The target was a phosphodiester glycosidase domain-containing protein from Herpetosiphon: MSCSRSDMQEVLKPSGTSTPIIAPNSAEPTTVDNQWQRLEPGLEFREIGYDVTNVQVLRIDPAYFRLRIGYDVASPGRVSEWAAALKPVAVINGGYFDPQGRATALTIFDGVVNGTSYDGFGGMLAVDSADAWSLRSLREQPYDSSELLNQALQSAPMLVVHGAAIEQPNDDGDKARRSVIALDQAGRLLIIVCSWPSFTLTELSQWLVQQNLAIDAALNLDGGSSTGLVVSSESRSFKLDSLVRVPQVLLIERK

The starting design was a 64-residue minibinder: MKPTRKEVVKMLEGMGLDKKEIKKVLKKEAGDDSDDDDVEFDDDQFEALFFAAIRRLRRRRRRR

This is the structural model for those sequences.
């Protein structure tokens, strides 16, 4: 019954209709859901279906990669502009920022401390002087200025702590584009992005522990228009750009 | 450790809220009408105050 409105009735609208032809997106995902794809040694990619979109997950082995904070108040950029300038293997947007582009919490890049750490506020991704990665709840262990950290980023809320989803008492029901960083139980970094507004914070926290990702700790980053991820690896490149310029990013670089 | 009102005000000022905005945020999100620097907020209240400030700042940007 779907008719055949018939192929014989071509659209004879005059002309000048400027109706654009919408071409199919030739970059359609070809990755099978729930399977890791090895992009290069130490770097794996997975797409997981959720709602009307896919969640992108990048898994990064500290034996092959280093983490670096990019922070530039004077010259913020879209995530793609950060990628073009610094040519990392991957880059994701960072934490929240004020109208002047200043980070609203602690940021340390190349040993230079910026911003302020707030005890009990969310969590911190850190790289210490021995290049070891950690992600911890600052409710359990606040930042101490005597720590020798090469890189650090404080944000909120924590979404997973000790492998368990965390209640989100300040979740207002808002569904937004989301950016998350996590460490799994083997110490690998996970970058997790959903570029469609499909998750509340409560839904995201619960979802993260249901995907067989072995997450030990997960930290929410700035989201919404700030969410962006660019990957440039040997076997795959893709771009989910931020809609605004951001002053802070997390960079993934080859050792 | 619970942050005091003094510490919360310092955070909100650092984020760029003026004193009038800070009073509104403290009242709305934590029920605080006082000027008592020693009032304590729990960690969930602190997060609520932080994100209320973010929302206010982002609404101001959209109006410009």
């Amino acid at each position: 019954m779907s008719c055949s409105r018939s192929d014989m009735q071509e659209v004879l609208k005059p002309s000048g209709t400027s109706t654009p032809i919408i071409a199919p997106n030739s970059a359609e995902p070809t990755t099978v859901d729930n399977q890791w794809q090895r992009l290069e040694p130490g770097l794996e990619f997975r797409e997981i279906g959720y709602d009307v979109t896919n969640v992108q997950v990048l898994r990064i082995d500290p034996a092959y990669f280093r983490l670096r904070i990019g922070y530039d108040v004077a010259s913020p950029g879209r995530v793609s502009e950060w990628a073009a300038a610094l040519k990392p293997v991957a880059v994701i947007n960072g934490g929240y920022f004020d109208p002047q582009g200043r980070a609203t919490a602690l940021t340390i890049f190349d040993g230079v401390v910026n911003g302020t750490s707030y005890d009990g506020f969310g969590g911190m991704l850190a790289v210490d002087s021995a290049d070891a990665w950690s992600l911890r709840s600052l409710r359990e262990q606040p930042y101490d200025s005597s720590e020798l950290l090469n890189q650090a980023l404080q944000s909120a809320p924590m979404l997973v702590v000790h492998g368990a989803a965390i209640e989100q008492p300040n979740d207002d029901g808002d569904k937004a584009r989301r950016s998350v960083i996590a460490l799994d139980q083997a110490g690998r970094l996970l970058i997790i992005v959903c570029s469609w507004p499909s998750f509340t914070l409560t839904e995201l926290s619960q979802w993260l522990v249901q995907q067989n990702l072995a997450i030990d700790a997960a930290l929410n980053l700035d989201g919404g228009s700030s969410t962006g991820l660019v990957v440039s690896s040997e076997s795959r490149s893709f771009k989910l750009d931020s809609l605004v310029r951001v002053p802070q990013v997390l960079l993934i670089e080859r050792k | 450790m619970k942050p005091t009102r003094k510490e919360v005000v310092k955070m909100l000022e650092g984020m760029g809220l003026d004193k009038k905005e800070i009073k509104k945020v403290l009242k709305k999100e934590a029920g605080d009408d006082s000027d008592d620097d020693d009032v304590e907020f729990d960690d969930d209240q602190f997060e609520a105050l932080f994100f209320a400030a973010i929302r206010r700042l982002r609404r101001r940007r959209r109006r410009r």

The site was made of target loops. From the binder's third helix, F46, F50, F51 and I54 covered a largely nonpolar surface that included target Y96, Y118, F121 and P157. Binder D44 and E47 formed salt bridges with target R139, and binder R58 with target D222, while the first helix contributed M11 and M15. All structures and binding outcomes described here were computed, not measured.

The first candidate carried R55K, in the third helix, where the arginine only grazed target D172. Compared with the starting design, it produced about equivalent predicted binding. The lysine formed a salt bridge with D172, but such pairs often gain little because both charges must shed water. The starting design remained the running best.

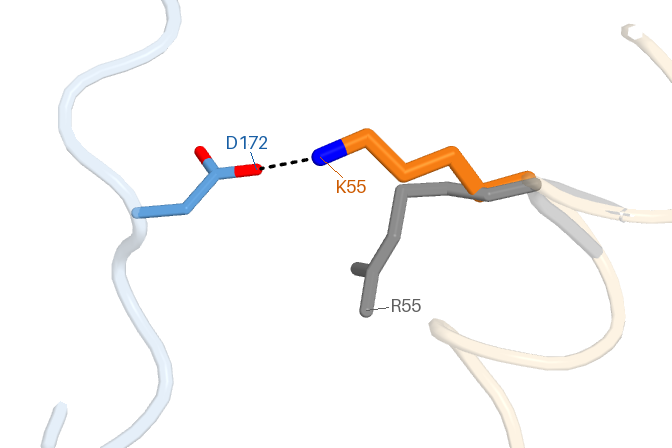
R55K beside target D172, with the old side chain in gray, the new one in orange and the target in blue. Here and below, any dashes link polar atoms that lie close in one sampled model; the text goes by what most predictions agree on, which may be fewer bonds.

F46K replaced a third-helix ring that lay against target Y118 and F121. Under this edit, predicted affinity hardly moved. The lysine kept the F121 contact and hydrogen-bonded to the backbone of target D119, which may have offset the lost ring. Nearby, binder E47 traded its salt bridge with target R139 for a hydrogen bond to target N170. The edit was not kept.

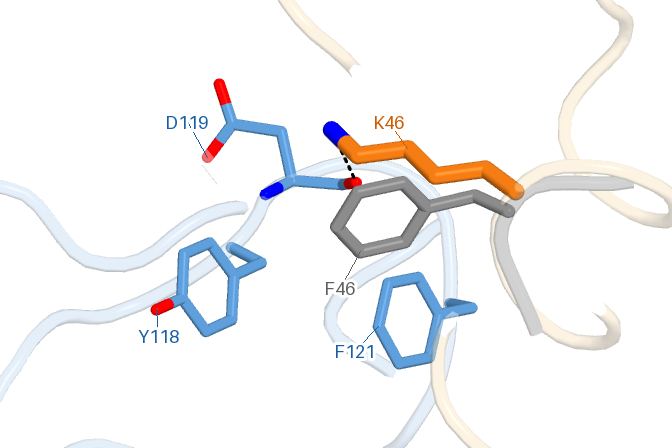
F46K with target Y118, D119 and F121.

F46M put methionine in place of the same ring on target Y118 and F121. This candidate showed a predicted loss in affinity and was dropped. The methionine merely brushed target D119 and G120. It probably gave up the aromatic packing without offering a substitute such as lysine's hydrogen bond.

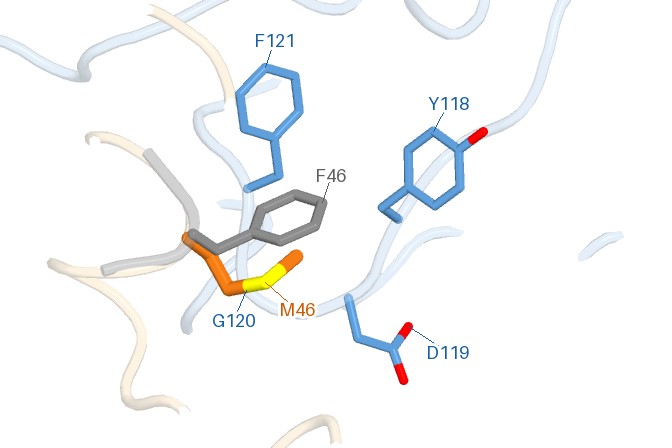
F46M with target Y118, D119, G120 and F121.

R55H changed the arginine at the edge of target D172. Introducing it kept the modelled affinity about level, and R55 stayed. Histidine made similarly faint contact with D172, which, together with the lysine result, suggested that little depended on this pairing.

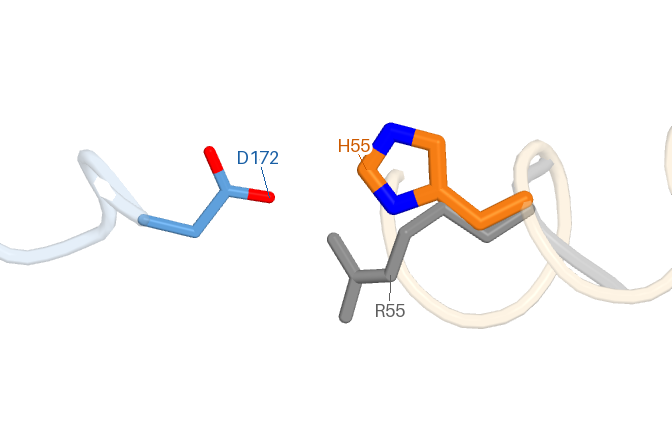
R55H beside target D172.

Consider M15K, in the first helix, where methionine rested on target T104. It was predicted to hurt binding and was discarded. The lysine only skimmed target P99 and T104, so the likely cost was a nonpolar contact exchanged for a charge with no partner.

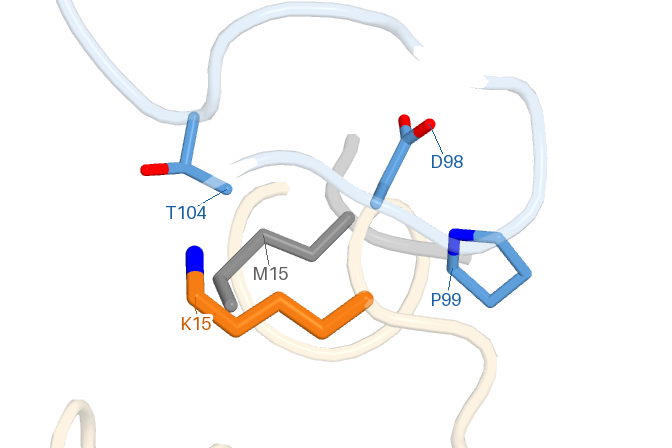
M15K with target D98, P99 and T104.

F51Y added a hydroxyl to the third-helix ring nestled among target Y96, A156 and P157. Compared with the running best, it produced far looser predicted binding. The tyrosine still met A156 and P157, hydrogen-bonded to the A156 backbone and reached target N170, but it lost Y96. Binder D44 also let go of target P169 and N170. The hydroxyl apparently forced a shift that the new hydrogen bond could not repay, and F51 stayed.

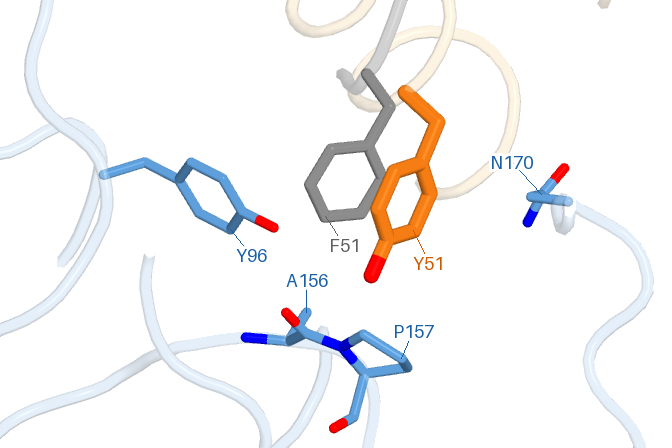
F51Y among target Y96, A156, P157 and N170.

R58K shortened the third-helix side chain that formed a salt bridge with target D222. Under this edit, predicted affinity moved upward. The lysine preserved the bridge, lay against target Y96 and hydrogen-bonded to the backbone of target G223. Its compact charged tip probably fitted here better than arginine's broad one. Elsewhere, binder R61 engaged target F97 and binder M15 reached target D98, although binder D44 and E47 lost some contacts. This candidate became the running best.

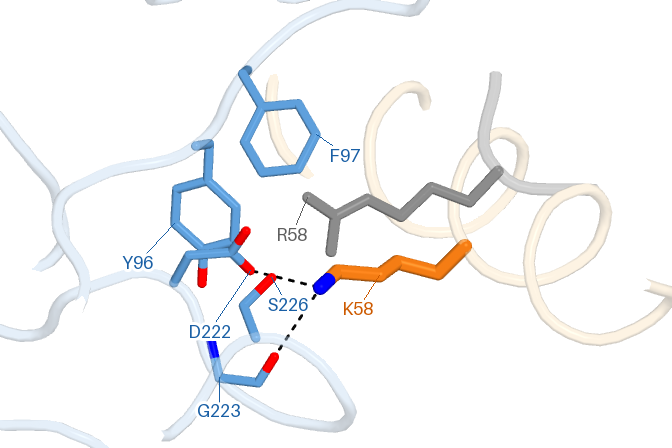
R58K with target Y96, F97, D222, G223 and S226.

With R58K in place, D43L altered an aspartate early in the third helix that touched target G120 and R139. The candidate showed a computed loss in affinity and was set aside. Leucine touched the same residues, while binder M15 lost target D98. Removing a negative charge beside R139 with no compensating benefit may have mattered, but the contacts gave no clear explanation.

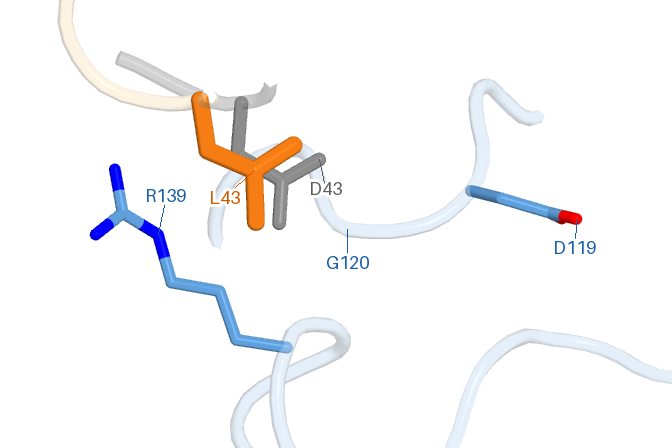
D43L with target D119, G120 and R139.

E7Q neutralized a first-helix glutamate that had no lasting contact with the target. Introducing it lowered the predicted affinity, so E7 stayed. Glutamine made no lasting contact either. Binder D44 regained a backbone hydrogen bond to target N170 and binder M15 lost target D98, but these indirect changes did not readily account for the result.

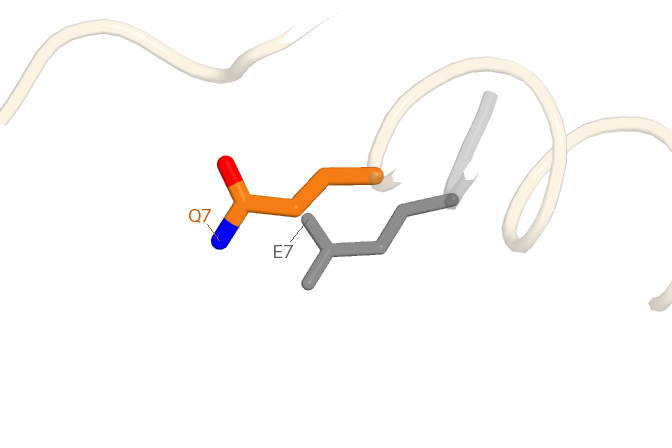
E7Q, with no target residue near enough to be drawn.

Take F51V, which put a small, branched side chain where the ring met target Y96, A156 and P157. It was predicted to hurt binding severely and was rejected. Valine left those partners and touched only target N170, and neighboring binder F50 lost Y96 too. Read alongside F51Y, this suggested a pocket suited to a large ring without a polar tip.

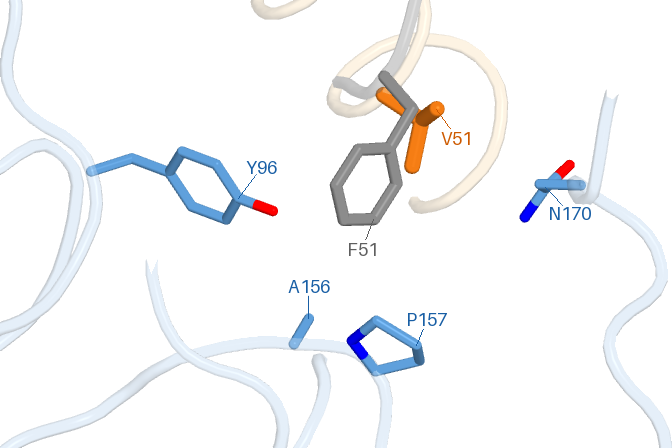
F51V among target Y96, A156, P157 and N170.

D43P placed proline where the aspartate met target G120 and R139. Compared with the running best, it produced tighter predicted binding. Proline kept the same partners, while binder M1 settled against target T116 and made backbone-to-backbone hydrogen bonds with target S117 and D119. Since leucine had not helped, nonpolar character alone was an unlikely cause. Proline often suits the start of a helix, and its rigidity may have favored a pose that let the binder's N-terminus pair with the target loop. The running best became R58K+D43P.

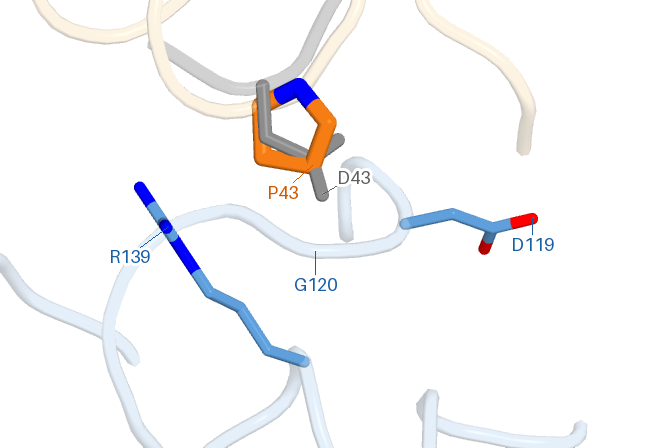
D43P with target D119, G120 and R139.

E47P put proline one turn farther along, replacing a glutamate that touched target F121 and formed a salt bridge with target R139. Under this edit, predicted affinity moved sharply downward, and E47 stayed. The binder could not be placed reliably on the target, so no new contacts could be read. Proline removed the charge and, lacking a backbone amide hydrogen, probably disrupted the helix as well.

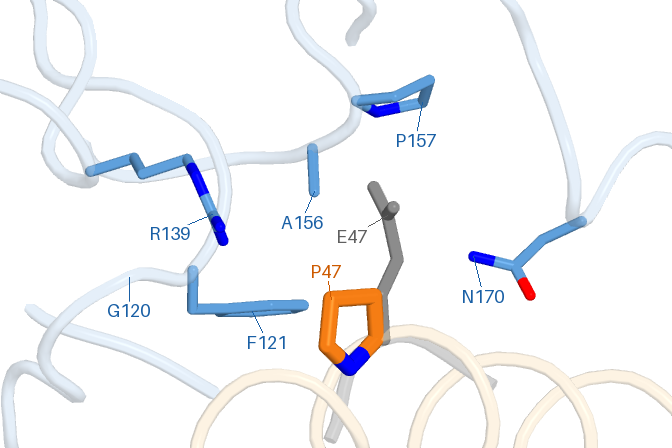
E47P with nearby target residues, including F121, R139 and N170.

F46M was then made in the R58K+D43P design, where the ring still lay against target Y118 and F121. This candidate showed a large predicted loss in affinity and was dropped. Methionine reached both aromatic residues this time, but binder M1 lost its hold on target T116, S117 and D119. A flexible chain may have supported that loop less well than a flat ring.

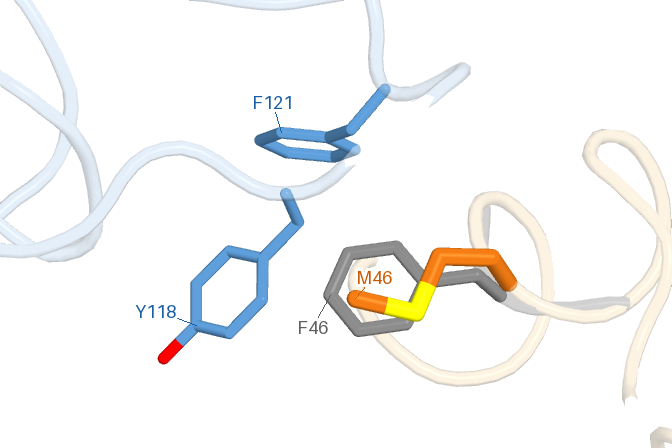
F46M beside target Y118 and F121.

F46Y added a hydroxyl to that same ring beside target Y118 and F121. Introducing it kept the expected affinity about the same. Tyrosine held both contacts, consistent with the ring being the useful feature, and binder R55 gained a hydrogen bond to the backbone of target N170. The edit was not carried forward.

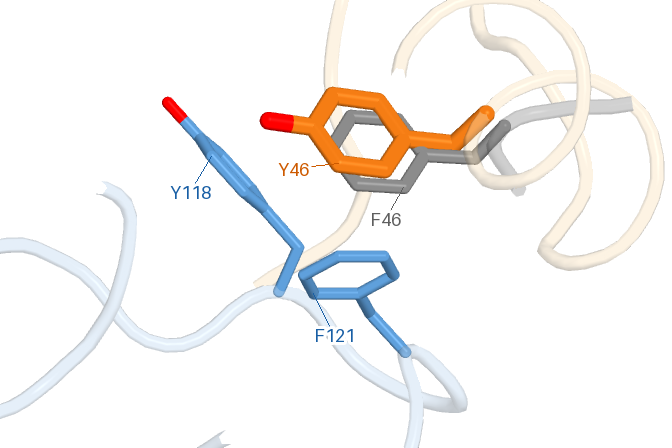
F46Y beside target Y118 and F121.

Consider R64Q, at the binder's C-terminus, where arginine had no persistent target partner. It made no appreciable difference to predicted binding and was not kept. Glutamine also found no partner, so this charge was probably unimportant to the interface.

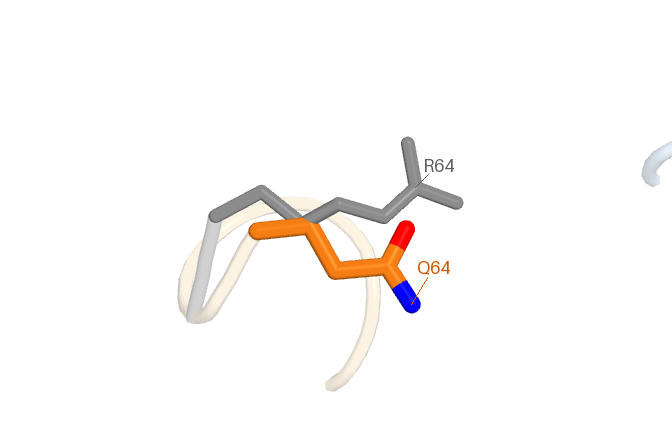
R64Q, with no target residue close enough to show.

R60K exchanged a third-helix arginine that made no stable contact with the target. Compared with the running best, it produced roughly equivalent modelled binding, and R60 stayed. Lysine was equally unengaged, presumably the reason that a swap useful at position 58 did nothing here.

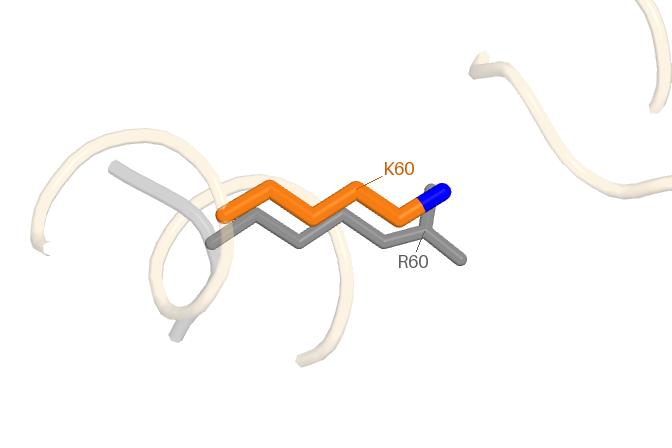
R60K, with no target residue within drawing range.

M11N shortened a first-helix methionine that, in the running best, only brushed target Y118. Under this edit, predicted affinity was essentially unmoved. Asparagine sat against Y118, while binder M15 lost target D98, and these small changes may have cancelled. The edit was not adopted.

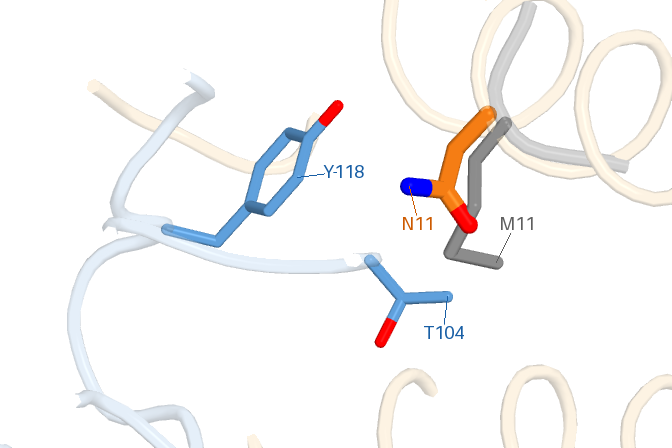
M11N with target T104 and Y118.

The best design overall was R58K+D43P, which had a confidently modelled interface and was predicted to bind far better than the start: MKPTRKEVVKMLEGMGLDKKEIKKVLKKEAGDDSDDDDVEFDPDQFEALFFAAIRRLKRRRRRR

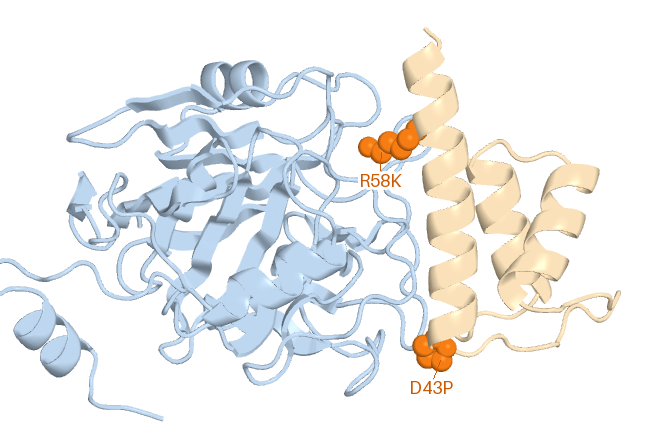
The final complex, with the target in pale blue, the binder in pale orange and the side chains from R58K+D43P as orange spheres.

For this target, the predictions favored a helix with a nonpolar, aromatic face: binder F46 against target Y118 and F121, binder F50 against target Y96, T104 and F121, and binder F51 among target Y96, A156 and P157. Position 51 strongly preferred phenylalanine, whereas position 46 accepted phenylalanine, tyrosine or, in the starting design, a hydrogen-bonding lysine. Binder M15, I54 and L57 extended this face, although F50, I54 and L57 were never varied.

Around that core, the favored design set acidic D44 and E47 against target R139, lysine at 58 against target D222 and G223, and proline at 43, with the binder's N-terminus paired to the target backbone at S117 and D119. Binder positions 11, 55, 60 and 64 tolerated the edits tried. The predictions argued against tyrosine or valine at 51, methionine at 46, proline at 47, leucine at 43, lysine at 15 and, for less evident reasons, glutamine at 7.